Engineer: A methionine on a strand of the target lies against two helices of this 84-residue minibinder. The target is an antibiotic biosynthesis monooxygenase from Microbacteriaceae.

Target sequence: MVFANVGTLGTLPGRRDELVALLTRPSDELASIGCLRYDVGVAHDHPDTVFVAELWMSQEAHAASLGLPSVRAAIEEAMPLLSGEMGGFRFDVVGSPLADGLAP

Starting binder: SLPEAVAKAEEAMDRLLSSHARRYRARKARQNGGTVAEGDEAELQRFLREQRREFDRALAEAVRNGDDLAIFMAGVIEFFQNLN

The two are predicted to dock like this:
């Protein structure tokens, strides 16, 4: 079942753009292991918050991504940037009004 | 180096615990008219101690086994992300 991981990662002051750069590195590996979408966002009025919206073919595919060298490197580099403020939701996707398959 | 990676993990955990405590207190104060009830503070302190103890044990085990500390910390981050 398609798995969604949607949330926020808080950064130390002034470190938001560094985290965005880390999370937006080009990656062929994510698609090959079942990542369907990986969006990274910002909001003007939240200068220390990075928003992430992920879709995966399964929860197992998302879990397996942690073993990728590029993902491990990104996590290691991200740790000193994080304030520890974070939140979000994980859920199974049960349907979409865009039934013929192309999501934005 | 391994000592630097361990220090980074411990610092990240400190920030995760502090952030959780701040959010917990803010939520409880809103529910309780601006103050945190004594029982809620006690619950928070028990939770923080438990999480620190489990983290220390699991980190020591990860180091002993030669586990990838980035993967270890991804699991810790994921746990706090799901606490809302």
């Amino acid at each position: 079942m398609v798995f969604a991981n949607v949330g926020t990662l808080g950064t130390l002051p002034g470190r938001r753009d560094e985290l965005v750069a880390l999370l937006t590195r080009p990656s062929d590996e994510l698609a090959s292991i079942g990542c369907l979408r990986y969006d990274v966002g910002v909001a003007h009025d939240h200068p220390d918050t990075v928003f992430v919206a992920e879709l995966w073919m399964s929860q197992e595919a998302h879990a397996a991504s942690l073993g990728l060298p590029s993902v491990r490197a990104a996590i290691e580099e991200a740790m000193p940037l994080l304030s520890g403020e974070m939140g979000g939701f994980r859920f199974d996707v049960v349907g979409s009004p865009l039934a013929d398959g192309l999501a934005p | 180096s391994l000592p630097e990676a361990v220090a980074k993990a411990e610092e990240a955990m400190d920030r995760l615990l502090s952030s959780h405590a701040r959010r917990y207190r803010a939520r409880k104060a809103r529910q309780n008219g601006g103050t945190v009830a004594e029982g809620d503070e006690a619950e928070l302190q028990r939770f923080l101690r438990e999480q620190r103890r489990e983290f220390d044990r699991a980190l020591a085990e990860a180091v002993r086994n030669g586990d990838d500390l980035a993967i270890f910390m991804a699991g810790v981050i994921e746990f706090f992300q799901n606490l809302n």

Analyst: That residue is the target's M86. Every structure and binding effect we discuss is inferred by computation, and none is measured.

Engineer: The binder's R23, in helix 1, hydrogen-bonds to the backbone of that methionine. Is binding better with R23Q?

Analyst: Yes, it is predicted to be better, and this becomes the working design. Q23 rests against target E85, while binder N84 takes up a bond to the M86 backbone. Binder S19 shifts a backbone bond from target G84 to S83, and binder E78 stops packing against target R90. The shorter, neutral side chain may let the interface resettle.

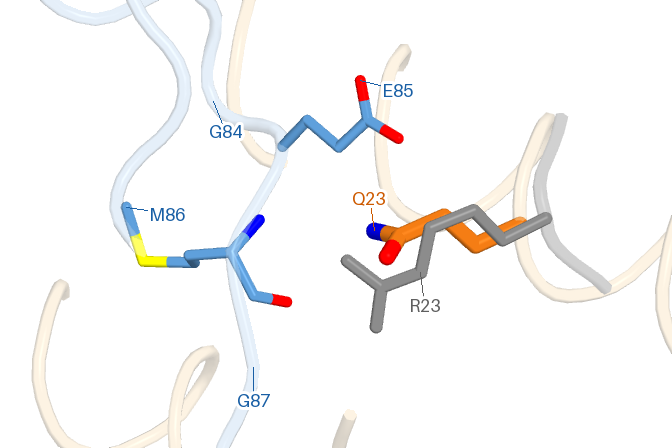
R23Q near target G84, E85 and M86, with the old side chain gray, the new one orange and target residues blue. Here and below, any dashes link polar atoms that lie close in one sampled model; some don't hold up in repeat predictions, and the text doesn't count them.

Engineer: Binder N84 makes that bond to target M86 from a loop. Which way would binding move with N84F?

Analyst: Most likely far downward, with no reliable pose predicted. Phenylalanine's side chain cannot hydrogen-bond to the backbone, and its ring may be too bulky here.

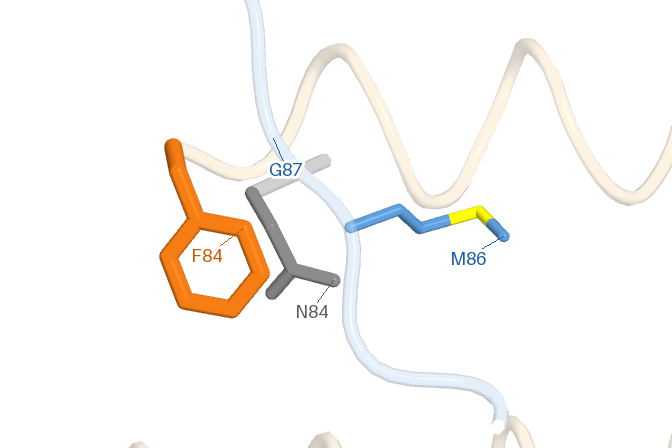
N84F beside target M86 and G87.

Engineer: In helix 3, binder A70 sits against target R72. Does A70M favour or disfavour the complex?

Analyst: Neither, by prediction, so alanine stays. M70 reaches target E76 and M79 but leaves R72, perhaps an even trade.

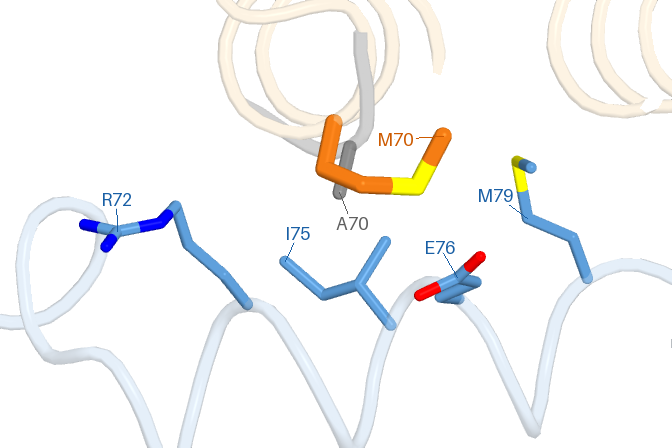
A70M with target R72, I75, E76 and M79.

Engineer: E78, on the same binder helix, only grazes target H62. Does E78M improve binding?

Analyst: No, predicted binding is much worse, and the binder has no dependable placement. So faint a contact does not explain the loss, though the negative charge may matter.

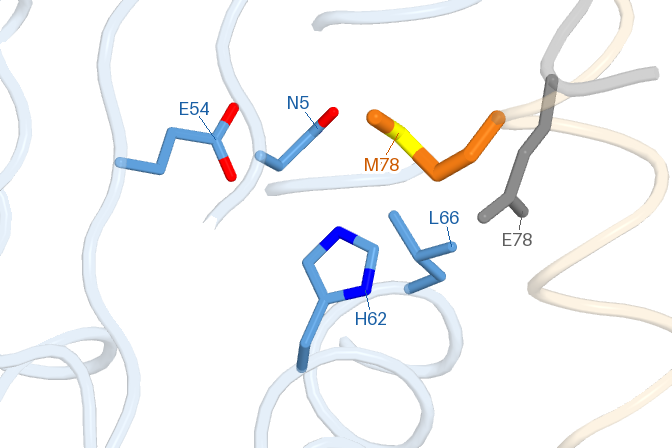
E78M among target N5, E54, H62 and L66.

Engineer: Binder D68, in a loop, forms a salt bridge with target R72. Suppose the working design acquires D68W?

Analyst: Binding is expected to fall sharply, and no convincing complex emerges. A large neutral ring probably cannot replace the carboxylate as a partner for arginine.

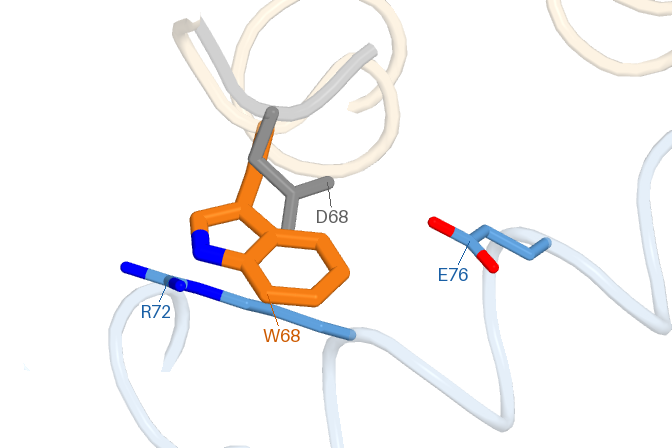
D68W next to target R72 and E76.

Engineer: Binder R15, in helix 1, bonds to the backbone of target M79 and L82 and leans on S83. Is the complex favoured by R15Q?

Analyst: It is strongly disfavoured in the prediction, with the pose left uncertain. Glutamine may be too short to keep those bonds and too polar to compensate by packing.

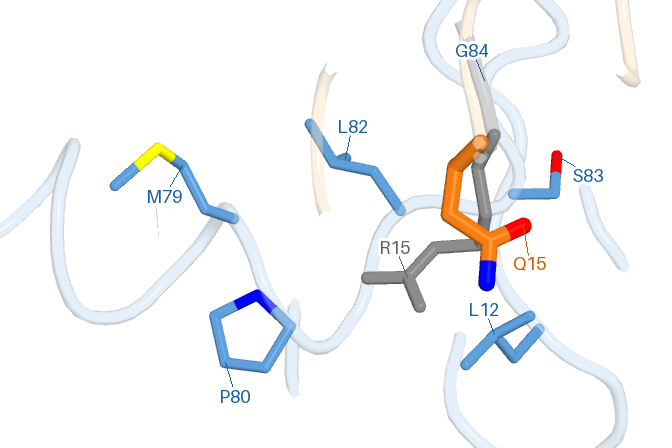
R15Q with target M79, L82 and S83.

Engineer: A turn along, binder S19 bonds to the backbone of target S83 and E85 and presses against G84 and E85. Does it bind better with S19G?

Analyst: Yes, far better by prediction, and the working design is now R23Q+S19G. G19 only brushes the target loop, but its neighbours gain: binder R22 bonds to the backbone of target S83, Q23 bonds to that of M86, and R15 meets target P80. Binder L16 loses target G84. Glycine usually costs helix stability, but removing the side chain may let this helix fit more closely.

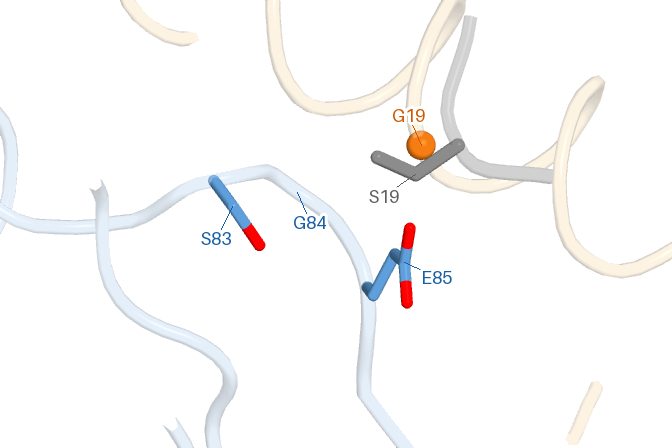
S19G facing target S83, G84 and E85.

Engineer: Binder L16, also in helix 1, still lies against target M86. Where would L16N take binding?

Analyst: Steeply downward, most likely, with no trustworthy pose. A short polar amide is presumably a poor partner for methionine's greasy side chain.

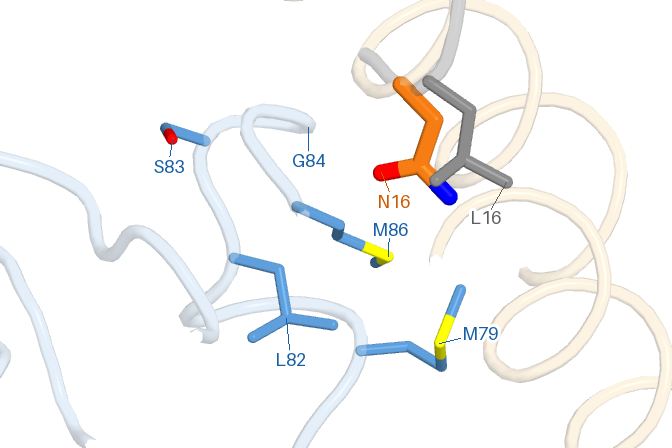
L16N near target M79, G84 and M86.

Engineer: Binder D68 still pairs with target R72. With G19 in place, is the complex favoured or disfavoured by D68W?

Analyst: Heavily disfavoured again, with no clear arrangement predicted. The gain in helix 1 apparently cannot offset trading that salt bridge for a bulky ring.

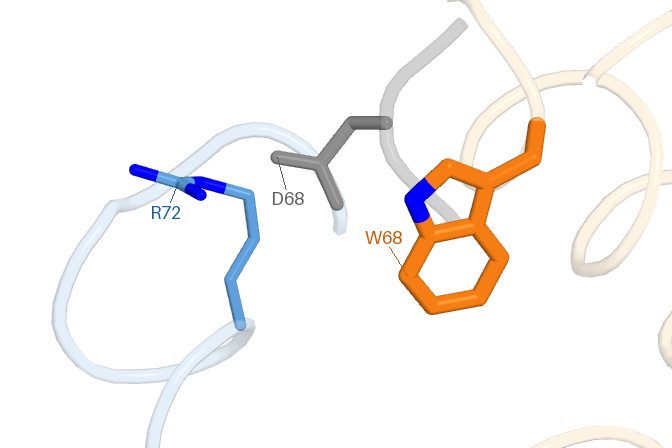
D68W laid onto the earlier design's pose, beside target R72.

Engineer: Binder Q23 now touches target E85 and bonds to the M86 backbone. Is binding stronger with Q23I?

Analyst: No, it is computed to be far weaker, and the pose is unresolved. Isoleucine cannot supply that hydrogen bond, and its branching may crowd the target loop. Arginine also bonds there in the starting design, so shape probably matters too.

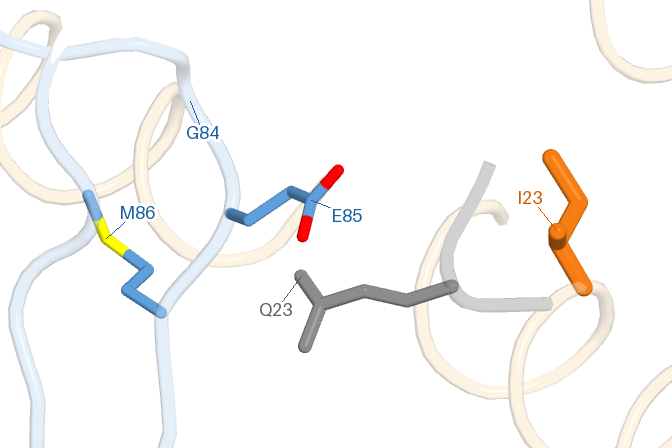
Q23I laid onto the earlier design's pose, with target G84, E85 and M86.

Engineer: Binder R15 lies against target L12, P80 and S83 and keeps its bonds to M79 and L82. How would binding respond to R15Y?

Analyst: It would probably drop a long way. Y15 retains L12 and S83 but loses P80 and the backbone bonds. Binder I71 gains target L66, and binder Q81 pairs backbones with target G88, apparently without compensating. The rigid ring may be unable to follow the surface as a flexible chain does.

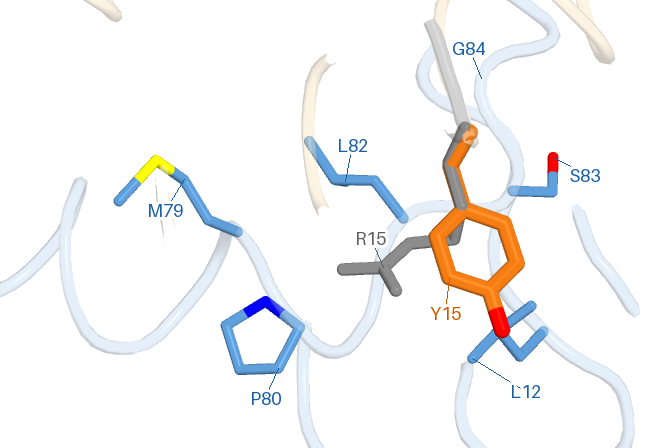
R15Y among target L12, M79, P80, L82 and S83.

Engineer: Back at binder A70, which touches target R72, does A70V favour the complex?

Analyst: It does in the prediction, and the mutation joins the working design. V70 keeps R72 and adds target I75 and E76, although binder A12 loses target M79. Compact valine seems to fill the space against the target helix without giving up R72 as methionine does.

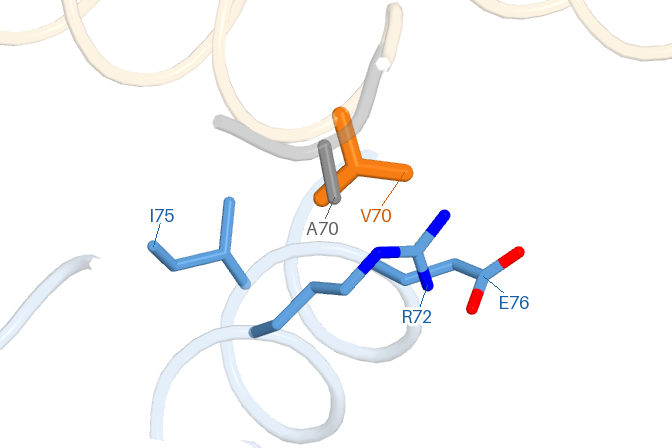
A70V against target R72, I75 and E76.

Engineer: Binder R15 now contacts target L12 and P80, with the same backbone bonds. Does R15M bind better?

Analyst: No, predicted binding is about the same, so arginine stays. M15 lies along target L82, S83 and G84, while binder I77 gains target M79 and binder I71 loses target R72. Packing may replace the hydrogen bonds. Taken with glutamine and tyrosine, this suggests a need for a flexible chain with a long nonpolar stretch.

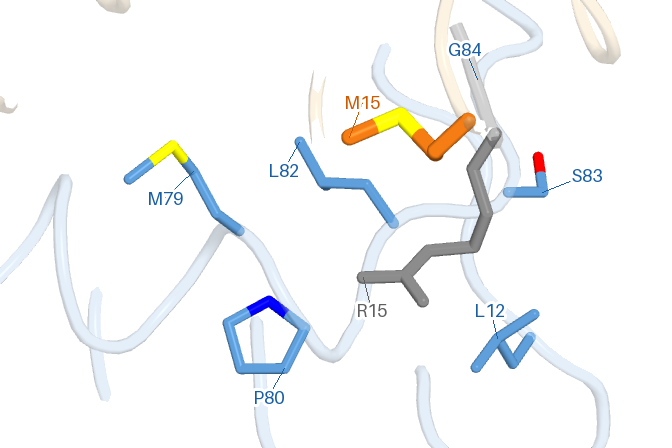
R15M with target L12, P80, L82, S83 and G84.

Engineer: If binder L16, resting on target M86, undergoes L16R, which way does binding go?

Analyst: Far downward, most likely, and no pose is credible. As with asparagine, the probable cause is a polar group where methionine needs a hydrophobic partner.

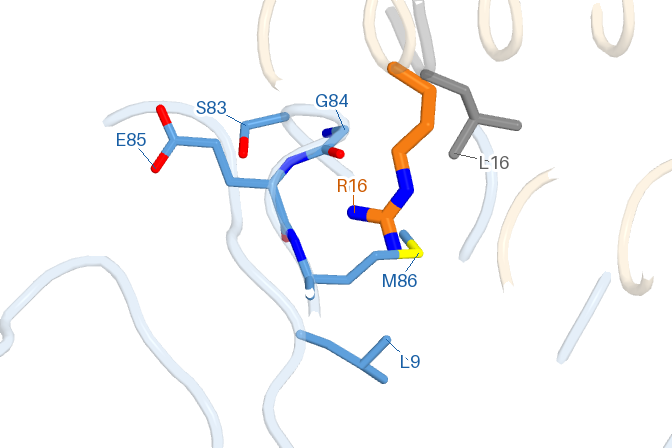
L16R laid onto the earlier design's pose, near target L9, G84 and M86.

Engineer: Binder Q81, in helix 3, contacts target M86 and G87 and bonds to the G87 backbone. Does Q81K help or hinder complex formation?

Analyst: Neither, as modelled, and glutamine is kept. K81 preserves the packing and bonds to target N5 instead, so either long polar side chain seems to serve.

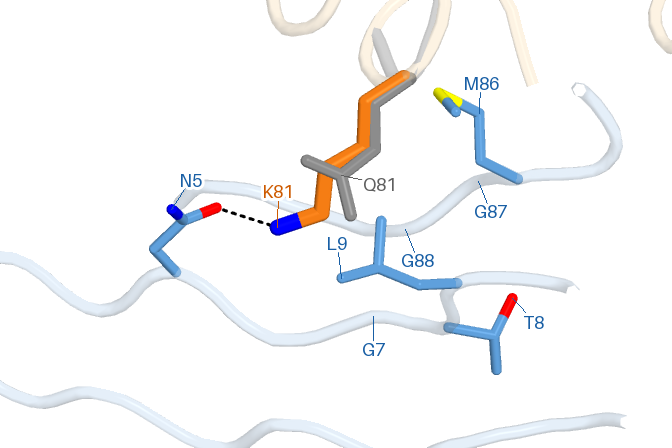
Q81K beside target N5, M86, G87 and G88.

Engineer: Binder F72, in helix 3, has no lasting contact with the target. Is binding better with F72L?

Analyst: No, it is expected to be much the same, and the mutation is not kept. L72 makes no steady contact either, which may explain why. Binder D68 loses its packing against target R72 at no evident cost.

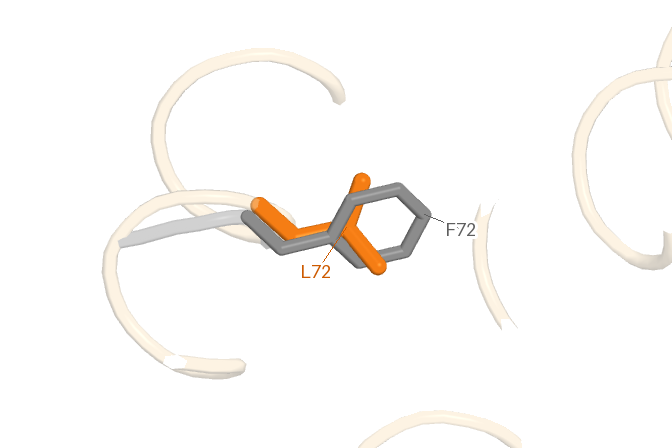
F72L, with no target residue close enough to draw.

Engineer: Binder R46, in helix 2, also lacks a steady target contact. Where would R46A move binding?

Analyst: Probably nowhere, and the working design is unchanged. A46 likewise has no consistent partner, so the position seems to lie outside the interface.

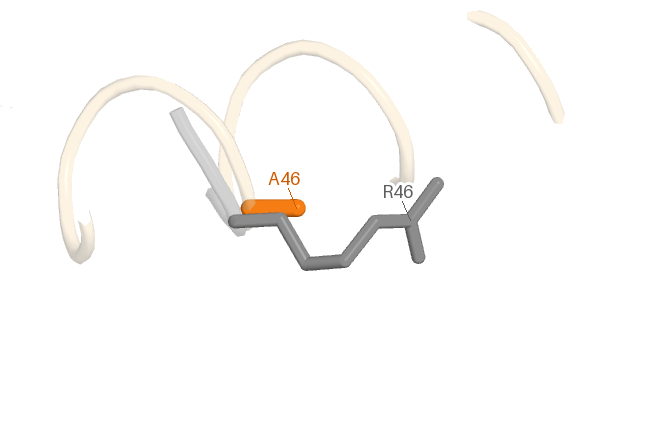
R46A, with no target residue near enough to show.

Engineer: Which design comes out best overall?

Analyst: R23Q+S19G+A70V, which is predicted to bind far better than the start, with a confidently modelled interface.

Its sequence: SLPEAVAKAEEAMDRLLSGHARQYRARKARQNGGTVAEGDEAELQRFLREQRREFDRALAEAVRNGDDLVIFMAGVIEFFQNLN

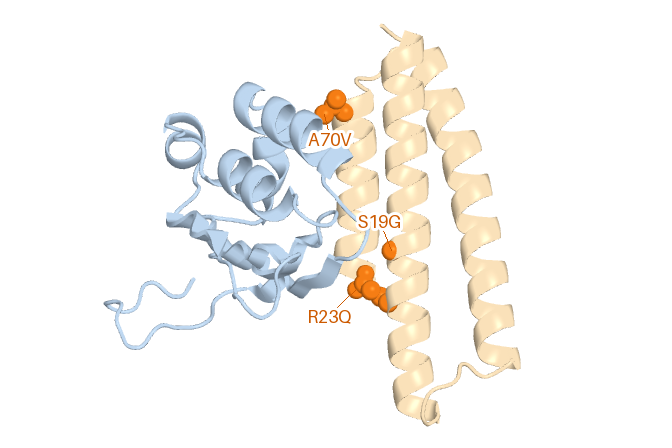
The whole final complex, with the target pale blue, the binder pale orange and side chains that differ from the start as orange spheres.

Engineer: What does this target want from a binder?

Analyst: The predictions favour hydrophobic cover for target M86, supplied by binder L16, I77 and F80, with glutamine or lysine alongside at 81. Along the target stretch from M79 to M86, they favour a close-fitting helix 1: arginine or methionine at 15, glycine at 19 and glutamine at 23. Binder R22 adds a salt bridge to target E85.

At the target helix, they favour aspartate at binder 68 opposite target R72, and a compact valine at 70. Binder I71, M73 and A74 pack there too, and N82 bonds to target R90, but these roles, like those of R22, I77 and F80, rest on modelled contacts alone.

In the binder, the predictions argue against polar or charged residues at 16, glutamine or tyrosine at 15, isoleucine at 23, methionine in place of E78, and bulky aromatic rings at 68 or 84.